# Editing a minibinder against a Sphingomonadales DUF3168 protein

The target was a DUF3168 domain-containing protein from Sphingomonadales, possibly just one domain of it: MEEALVARLRASAAIVAVAGVYNGRPAIDVGERRSDKPESFPACFIDINFPGRMYDQDGPQGLHIPRIRFECFGRSWLQAKQLARAITELVETPDEVGGIRFHRGAQLVFERNMTPEDLGGGIKVFRNLRDMTIPYTPT

The starting design was a 71-residue minibinder: GNYYYYYYELLYYYMYGYNEENLRKLRRIKRKLYRILASSDLSDDEFARVISLYPMAQFIIEYVEEELRRQ

Predicted structure:
Amino acid sequence: MEEALVARLRASAAIVAVAGVYNGRPAIDVGERRSDKPESFPACFIDINFPGRMYDQDGPQGLHIPRIRFECFGRSWLQAKQLARAITELVETPDEVGGIRFHRGAQLVFERNMTPEDLGGGIKVFRNLRDMTIPYTPT
Amino acid sequence: GNYYYYYYELLYYYMYGYNEENLRKLRRIKRKLYRILASSDLSDDEFARVISLYPMAQFIIEYVEEELRRQ
Repeated sequence: MEEALVARLRASAAIVAVAGVYNGRPAIDVGERRSDKPESFPACFIDINFPGRMYDQDGPQGLHIPRIRFECFGRSWLQAKQLARAITELVETPDEVGGIRFHRGAQLVFERNMTPEDLGGGIKVFRNLRDMTIPYTPT
Repeated sequence: GNYYYYYYELLYYYMYGYNEENLRKLRRIKRKLYRILASSDLSDDEFARVISLYPMAQFIIEYVEEELRRQ
């Protein structure tokens, strides 16, 4: 599922227009890697294994309802939030990508501005967290 | 379908009942919601309405679990 989600986000013109660039591609990743270079902002970090998730094991129908965390990083609050909003709007739309059917009704269930990361020299990275429930079924 | 019943029942347990019995009832509601969502009988609009109750149920379950742990 995470590969399909990343592919969906990176292929979106609305997200590509807003997202920074890392290694020649939109700065949207699963895992922990990020760059501090100015051109990589805004960036998004996806966490599928976030503790306190609202998901169940597969039923006979294969429906999954995970809670997925998107952490958006920017050189300003506006920059971080602009990417976060673009991601939220995309994910709320149903789609079928990479053998995954993303159902209607994905929902923003948590949002918080985190303490900015201090890079030193008066440079701060602003962090916006959004958790979404994203119902999907493998096809 | 009459999914408003689930909304009001969830709200009742959130407002009035922080005990192990109500926690079991909340978990049962979440399982019922999953079975409804996993069926192939819902229209896209019905799915969208019912799915909104699932994060609500989970939030209330976690809230009640935390409150009971503090007792």

The site spanned strands and loops of the target. From the binder's second helix, Tyr34 and Ala38 met the target loop around Leu63. From the third helix, Phe47, Ile51 and Tyr54 lay along a largely nonpolar stretch formed by target Ile65, His103, Gly105 and Pro135. Binder Asp45 paired with target Arg104, while binder Pro55 rested on target Val109 and Thr133.

Nothing here was measured experimentally: all structures and effects on binding were computed predictions. Each variant was compared with the parent sequence, meaning the best design up to that point.

## The Leu63 loop and the Ile65 surface

The first variant changed leucine 37 to methionine and isoleucine 51 to leucine, and it ranked far lower than the parent sequence. Binder Leu37 had only grazed target Leu63 and Ile65, whereas Ile51 had sat against Ile65, Gly105 and Pro135. The variant could not be placed reliably on the target. Both edits preserved hydrophobicity, so shape may have mattered, though either could have been responsible.

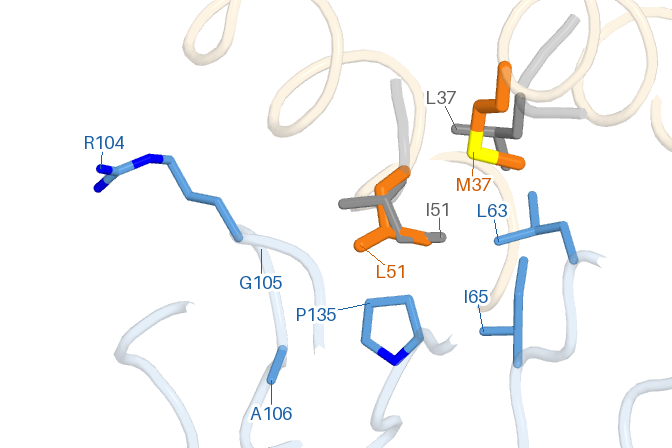
Isoleucine 51 to leucine and leucine 37 to methionine near target Leu63, Ile65 and Pro135, with old side chains gray, new ones orange and target residues blue. The close-ups each come from a single predicted structure, whose polar contacts are dashed; the text follows the consensus of the predictions, so the two can differ.

Tyrosine 34 to arginine, together with tyrosine 54 to lysine, was expected to hurt badly. Binder Tyr34 had lain against target Gly59 and Leu63 and hydrogen-bonded to their backbone, while Tyr54 had covered Ile65. No dependable complex emerged. Flexible, charged side chains were plausibly poor substitutes for rings on this nonpolar surface.

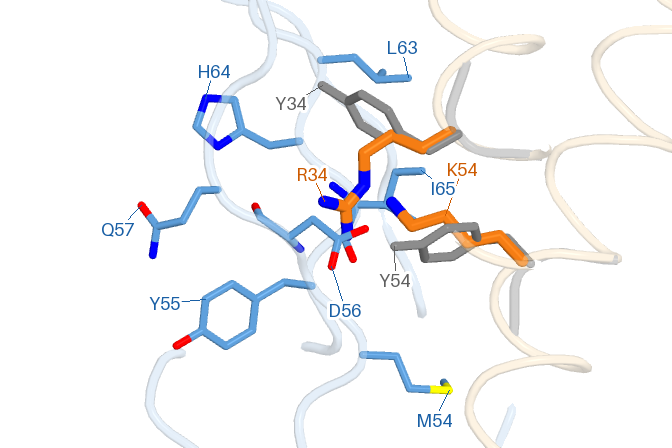
Tyrosine 34 to arginine and tyrosine 54 to lysine, overlaid on the earlier pose near target Tyr55, Leu63 and Ile65.

With alanine 38 to threonine and glutamate 62 to tyrosine, the design ranked much lower. Binder Ala38 had fitted against target Gln61 and Leu63, and Glu62 had only brushed Arg53 and Met54. The variant's position on the target was uncertain. A branched threonine might have crowded the loop, but the bulky tyrosine could not be excluded as the cause.

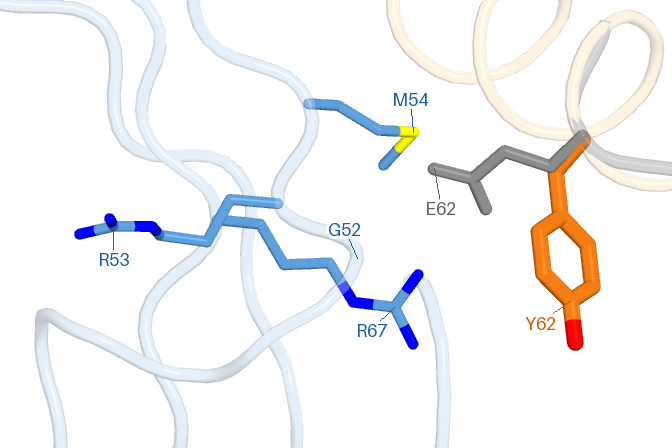
Glutamate 62 to tyrosine, overlaid on the earlier pose beside target Arg53, Met54 and Arg67.

## The His103 and Pro135 patch

Combining tyrosine 34 to leucine with phenylalanine 47 to threonine gave a far lower rank and no trustworthy pose. Leucine lacked the hydroxyl that binder Tyr34 could offer the target backbone. Threonine was much smaller than Phe47, which had rested on target His103 and Pro135. Two aromatic rings left the interface together, so their contributions could not be separated.

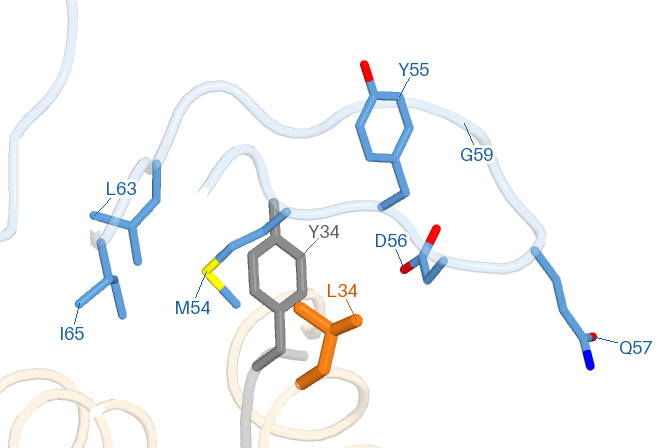
Tyrosine 34 to leucine near target Gly59, Leu63 and Ile65.

Phenylalanine 47 to asparagine, made alone, was expected to hurt severely. Histidine and proline both present ring surfaces that suit an aromatic partner, and the binder's phenyl group had met both target His103 and Pro135. A short polar amide probably could not cover them. This edit by itself left the binder without a credible placement.

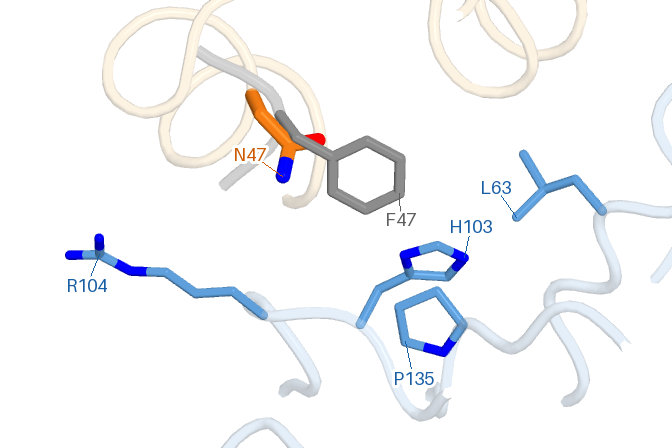
Phenylalanine 47 to asparagine, overlaid on the earlier pose by target His103 and Pro135.

## The Gly105 surface and adjoining strands

A variant carrying asparagine 2 to proline and isoleucine 51 to phenylalanine ranked far higher. Binder Phe51 kept the isoleucine's contacts with target Ile65, Gly105 and Pro135, and extended to Gln107 and Thr133. Glycine has no side chain, which may have left room for a broad ring to lie close to the target backbone.

Elsewhere, binder Tyr34 reached target Ile65 and binder Asp44 settled against Pro94 and Arg104, while binder Pro55 lost touch with Val109. Position 2, in a binder loop, made no consistent target contact before or after. Phe51 was therefore the likelier source of the gain, although no variant isolated it. Both edits entered the parent sequence.

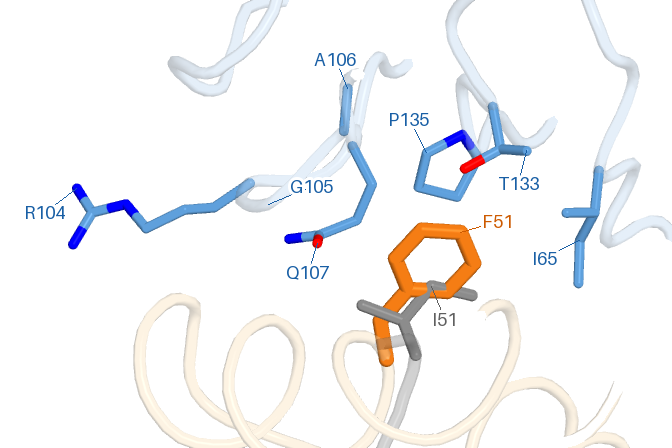
Isoleucine 51 to phenylalanine among target Ile65, Gly105, Gln107, Thr133 and Pro135.

Proline 55 to asparagine was expected to help, and it was carried forward. In the parent sequence, binder Pro55 had simply leaned on target Gln107. Asn55 retained that contact and added hydrogen bonds to Gln107 and Thr133, while neighbouring Phe51 shifted from target Gln107 to Ala106. An amide can both donate and accept hydrogen bonds, which probably suited these polar strand residues. Removing a proline may also have eased strain in the helix.

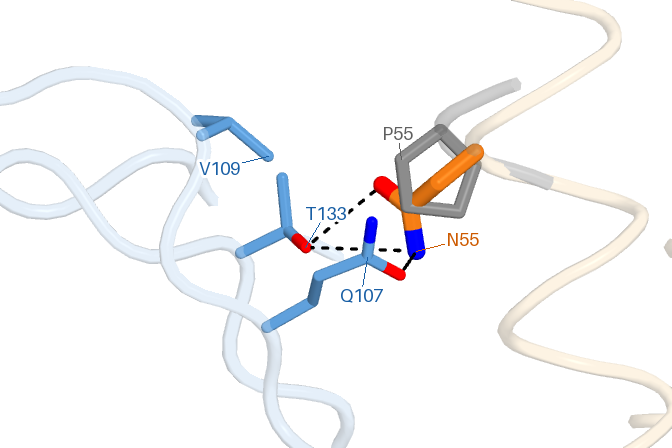
Proline 55 to asparagine beside target Gln107, Val109 and Thr133.

Pairing phenylalanine 47 to asparagine with asparagine 55 to histidine produced a much lower rank. No reliable pose remained to show whether histidine could keep the bonds to target Gln107 and Thr133. Since removing the binder's ring from His103 and Pro135 with this same asparagine had already been damaging alone, the result said little about His55.

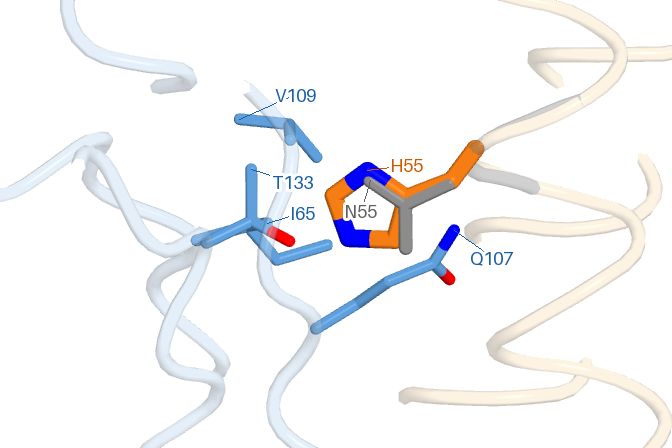
Asparagine 55 to histidine, overlaid on the earlier pose near target Gln107 and Thr133.

## Around Arg104, Pro135 and Leu63

The single edit phenylalanine 47 to serine also ranked far below the parent sequence, with no convincing complex. A small hydroxyl side chain offered little surface to target His103 and Pro135. Evidently the binder's Phe51 and Asn55 could not compensate for losing that ring.

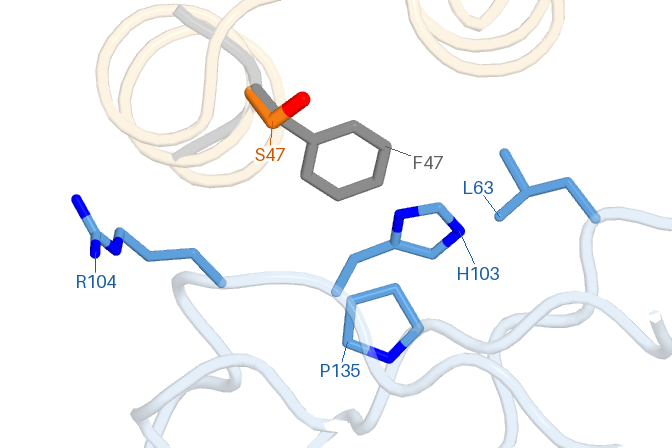
Phenylalanine 47 to serine, overlaid on the earlier pose near target His103 and Pro135.

Leucine 37 to aspartate plus aspartate 44 to glutamate was expected to do considerable harm. Binder Leu37 had lightly touched target Leu63, while Asp44 had lain against Pro94 and formed a salt bridge with Arg104. The variant's placement was unresolved. Glutamate preserved the charge at 44, so putting a carboxylate beside a target leucine seemed the more suspect change, though this was not tested alone.

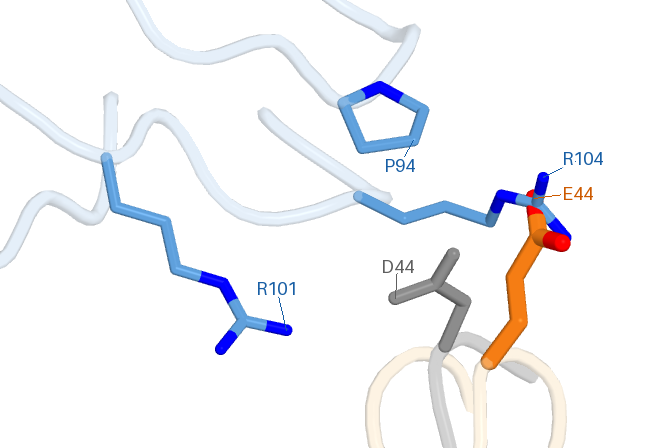
Aspartate 44 to glutamate, overlaid on the earlier pose by target Pro94, Arg101 and Arg104.

Changing tyrosine 34 to histidine and leucine 37 to tyrosine sent the rank sharply down. Binder Tyr34 had by now been contacting target Asp58, Leu63 and Ile65, with a hydrogen bond to the Leu63 backbone. Histidine may have been too short to do the same, or tyrosine too bulky at 37. Without a dependable pose, these possibilities stayed open.

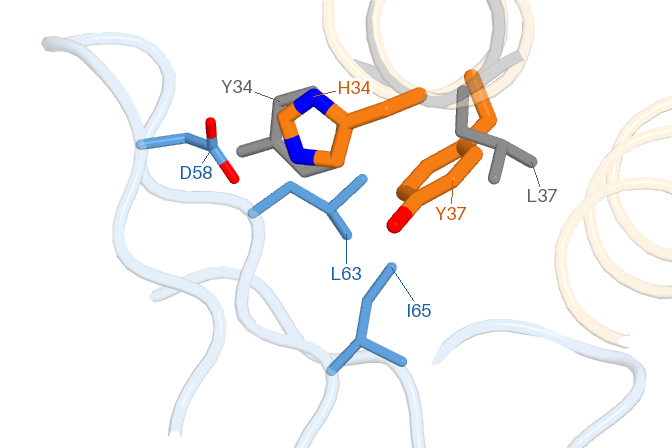
Tyrosine 34 to histidine and leucine 37 to tyrosine, overlaid on the earlier pose near target Asp58, Leu63 and Ile65.

For tyrosine 34 to glutamate with phenylalanine 51 to lysine, the prediction was a far lower rank and no settled binding position. The glutamate put negative charge where the binder had approached target Asp58. The lysine replaced a ring nestled among target Ile65, Gly105, Ala106, Thr133 and Pro135, none of which could balance its charge. Either mismatch might have been enough.

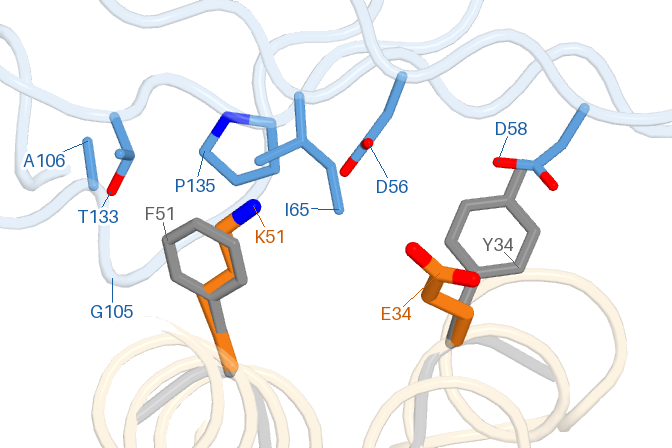
Phenylalanine 51 to lysine and tyrosine 34 to glutamate, overlaid on the earlier pose near target Asp58, Ile65 and Pro135.

Alanine 38 to glycine, again with phenylalanine 51 to lysine, was expected to hurt greatly. Glycine removed the binder methyl group that had met target Gln61 and Leu63, and it tends to loosen helices. The recurrence of an unreliable complex with Lys51 was consistent with a cost for burying charge over target Gly105, although that edit never appeared alone.

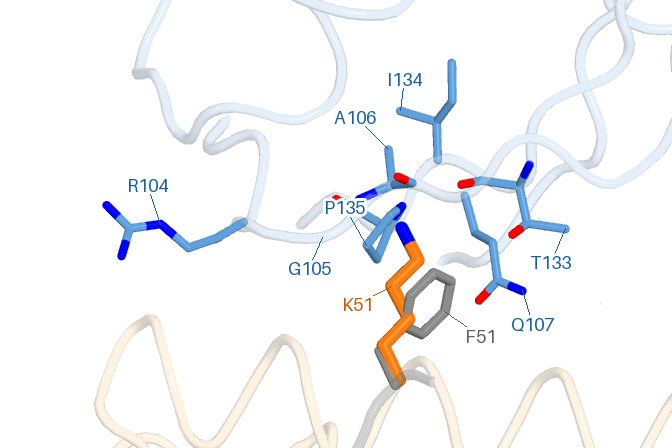
Phenylalanine 51 to lysine, overlaid on the earlier pose by target Gly105, Ala106, Thr133 and Pro135.

Phenylalanine 47 to valine ranked far lower and gave no reliable arrangement of the two proteins. Unlike asparagine or serine, valine kept this binder position nonpolar. Hydrophobicity alone thus seemed insufficient: spanning target His103 and Pro135 probably took the reach or flat face of the ring.

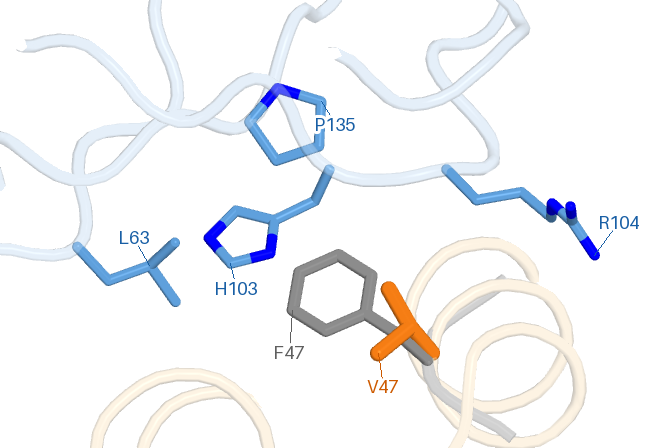
Phenylalanine 47 to valine, overlaid on the earlier pose beside target His103 and Pro135.

## The Arg104 edge

Aspartate 45 to glutamate left the rank about the same, and the parent sequence was kept. The binder's salt bridge from this position to target Arg104 gave way to a glancing contact, while binder Tyr34 picked up target Gln57. That bridge appeared dispensable, perhaps because binder Asp44 was still available to the arginine.

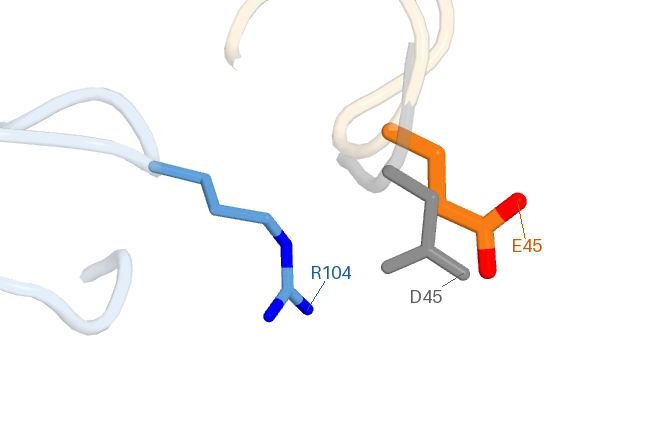
Aspartate 45 to glutamate next to target Arg104.

Aspartate 44 to serine was likewise expected to make little difference and was not retained. Binder Ser44 still touched target Arg104 but lost the salt bridge and the Pro94 contact, and binder Phe51 slipped off target Ala106. Binder Asp45 remained, so one acid may have sufficed. Salt bridges exposed to water often contribute only modestly.

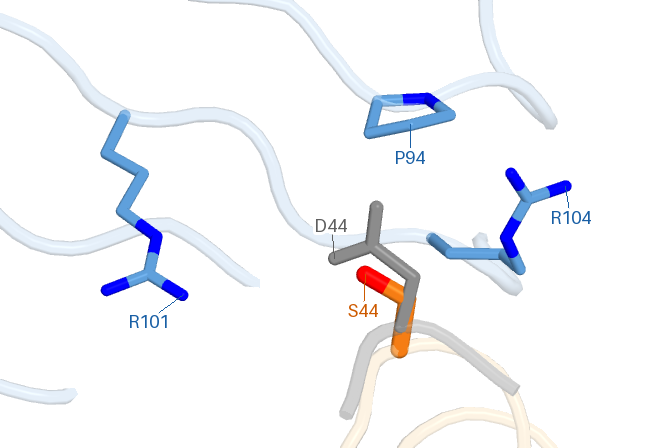
Aspartate 44 to serine near target Pro94, Arg101 and Arg104.

## The Tyr55 loop and Ile65

When alanine 48 to threonine accompanied tyrosine 54 to methionine, the variant ranked much lower and could not be positioned with confidence. Binder Ala48 had sat against target Arg104, where a branched side chain might not have fitted. Binder Tyr54 had covered target Ile65 and hydrogen-bonded to Asp56, and methionine offered neither its ring nor its hydroxyl. The two effects could not be told apart.

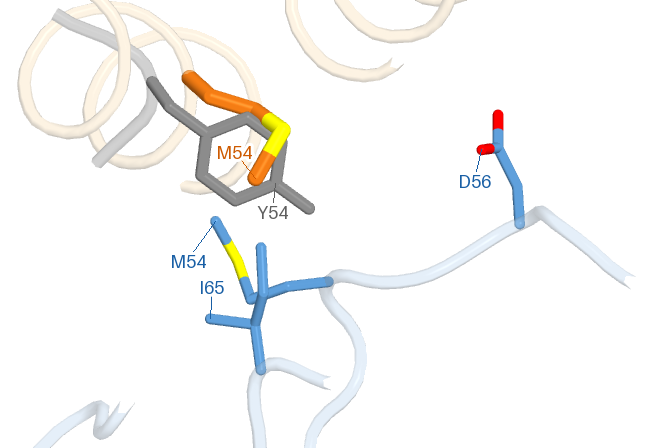
Tyrosine 54 to methionine near target Met54, Asp56 and Ile65.

Leucine 37 to methionine combined with tyrosine 54 to tryptophan ranked higher, and both edits were kept. Binder Met37 rested properly on target Leu63, which the leucine had only skimmed. Trp54 gave up the hydrogen bond to target Asp56, but stayed on Ile65 and reached Tyr55. Binder Glu62 also gained a hydrogen bond to target Tyr55.

Broader nonpolar coverage plausibly outweighed the lost bond, though neither edit could be credited alone. The tolerance of Met37 here also cast suspicion on Leu51 in the first variant, albeit in a different background.

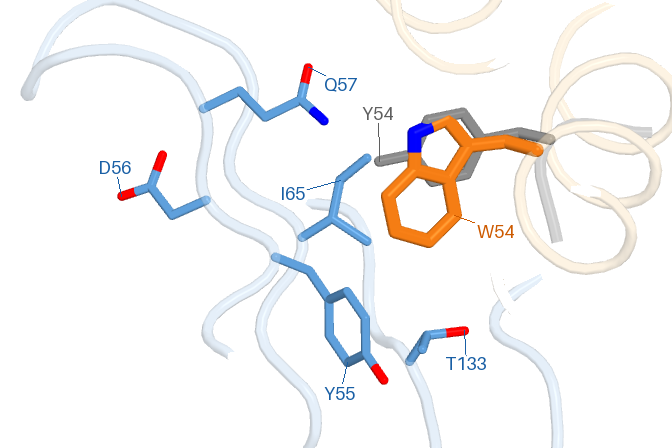
Tyrosine 54 to tryptophan beside target Tyr55, Asp56 and Ile65.

## What the predictions favored at this site

That variant was the best overall. It ranked far higher than the start and had a confidently predicted interface, carrying Pro2, Met37, Phe51, Trp54 and Asn55.

Its sequence was: GPYYYYYYELLYYYMYGYNEENLRKLRRIKRKLYRIMASSDLSDDEFARVFSLWNMAQFIIEYVEEELRRQ

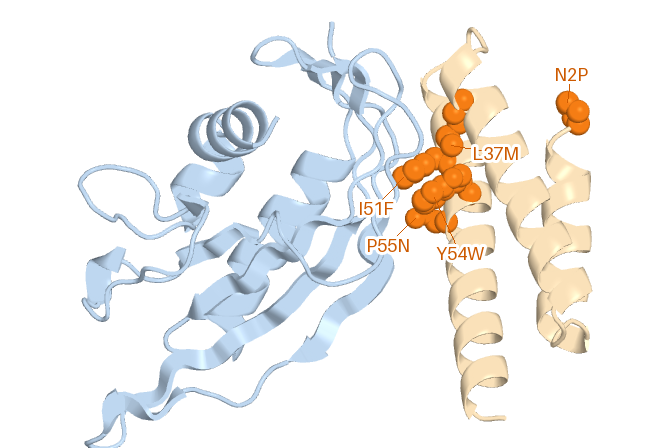
The whole final complex, with the target pale blue, the binder pale orange and side chains that differ from the start as orange spheres.

The predictions favored a row of aromatic side chains along the binder's third helix: Phe47 against target Leu63, His103 and Pro135, Phe51 over Gly105 and its neighbours, and Trp54 against Tyr55 and Ile65. The evidence was clearest at 47, where asparagine, serine and valine each ranked far lower alone. Beside this row, the target's Gln107 and Thr133 were better served by a hydrogen-bonding asparagine at binder position 55 than by proline.

At the target's Leu63 loop, the favored binder had Tyr34, hydrogen-bonded to Asp58 and the Leu63 backbone, supported by nonpolar Met37 and small Ala38. Small Ala48 faced target Arg104. Support for these choices came only from paired edits. The acids at 44 and 45 were more forgiving, since either salt bridge could be lost with little predicted effect, although losing both was never tested.

The changes to avoid were shrinking Phe47 and, less certainly, replacing the rings at 34, 51 or 54 with smaller or charged side chains, or placing a charge at 37 against the target's Leu63.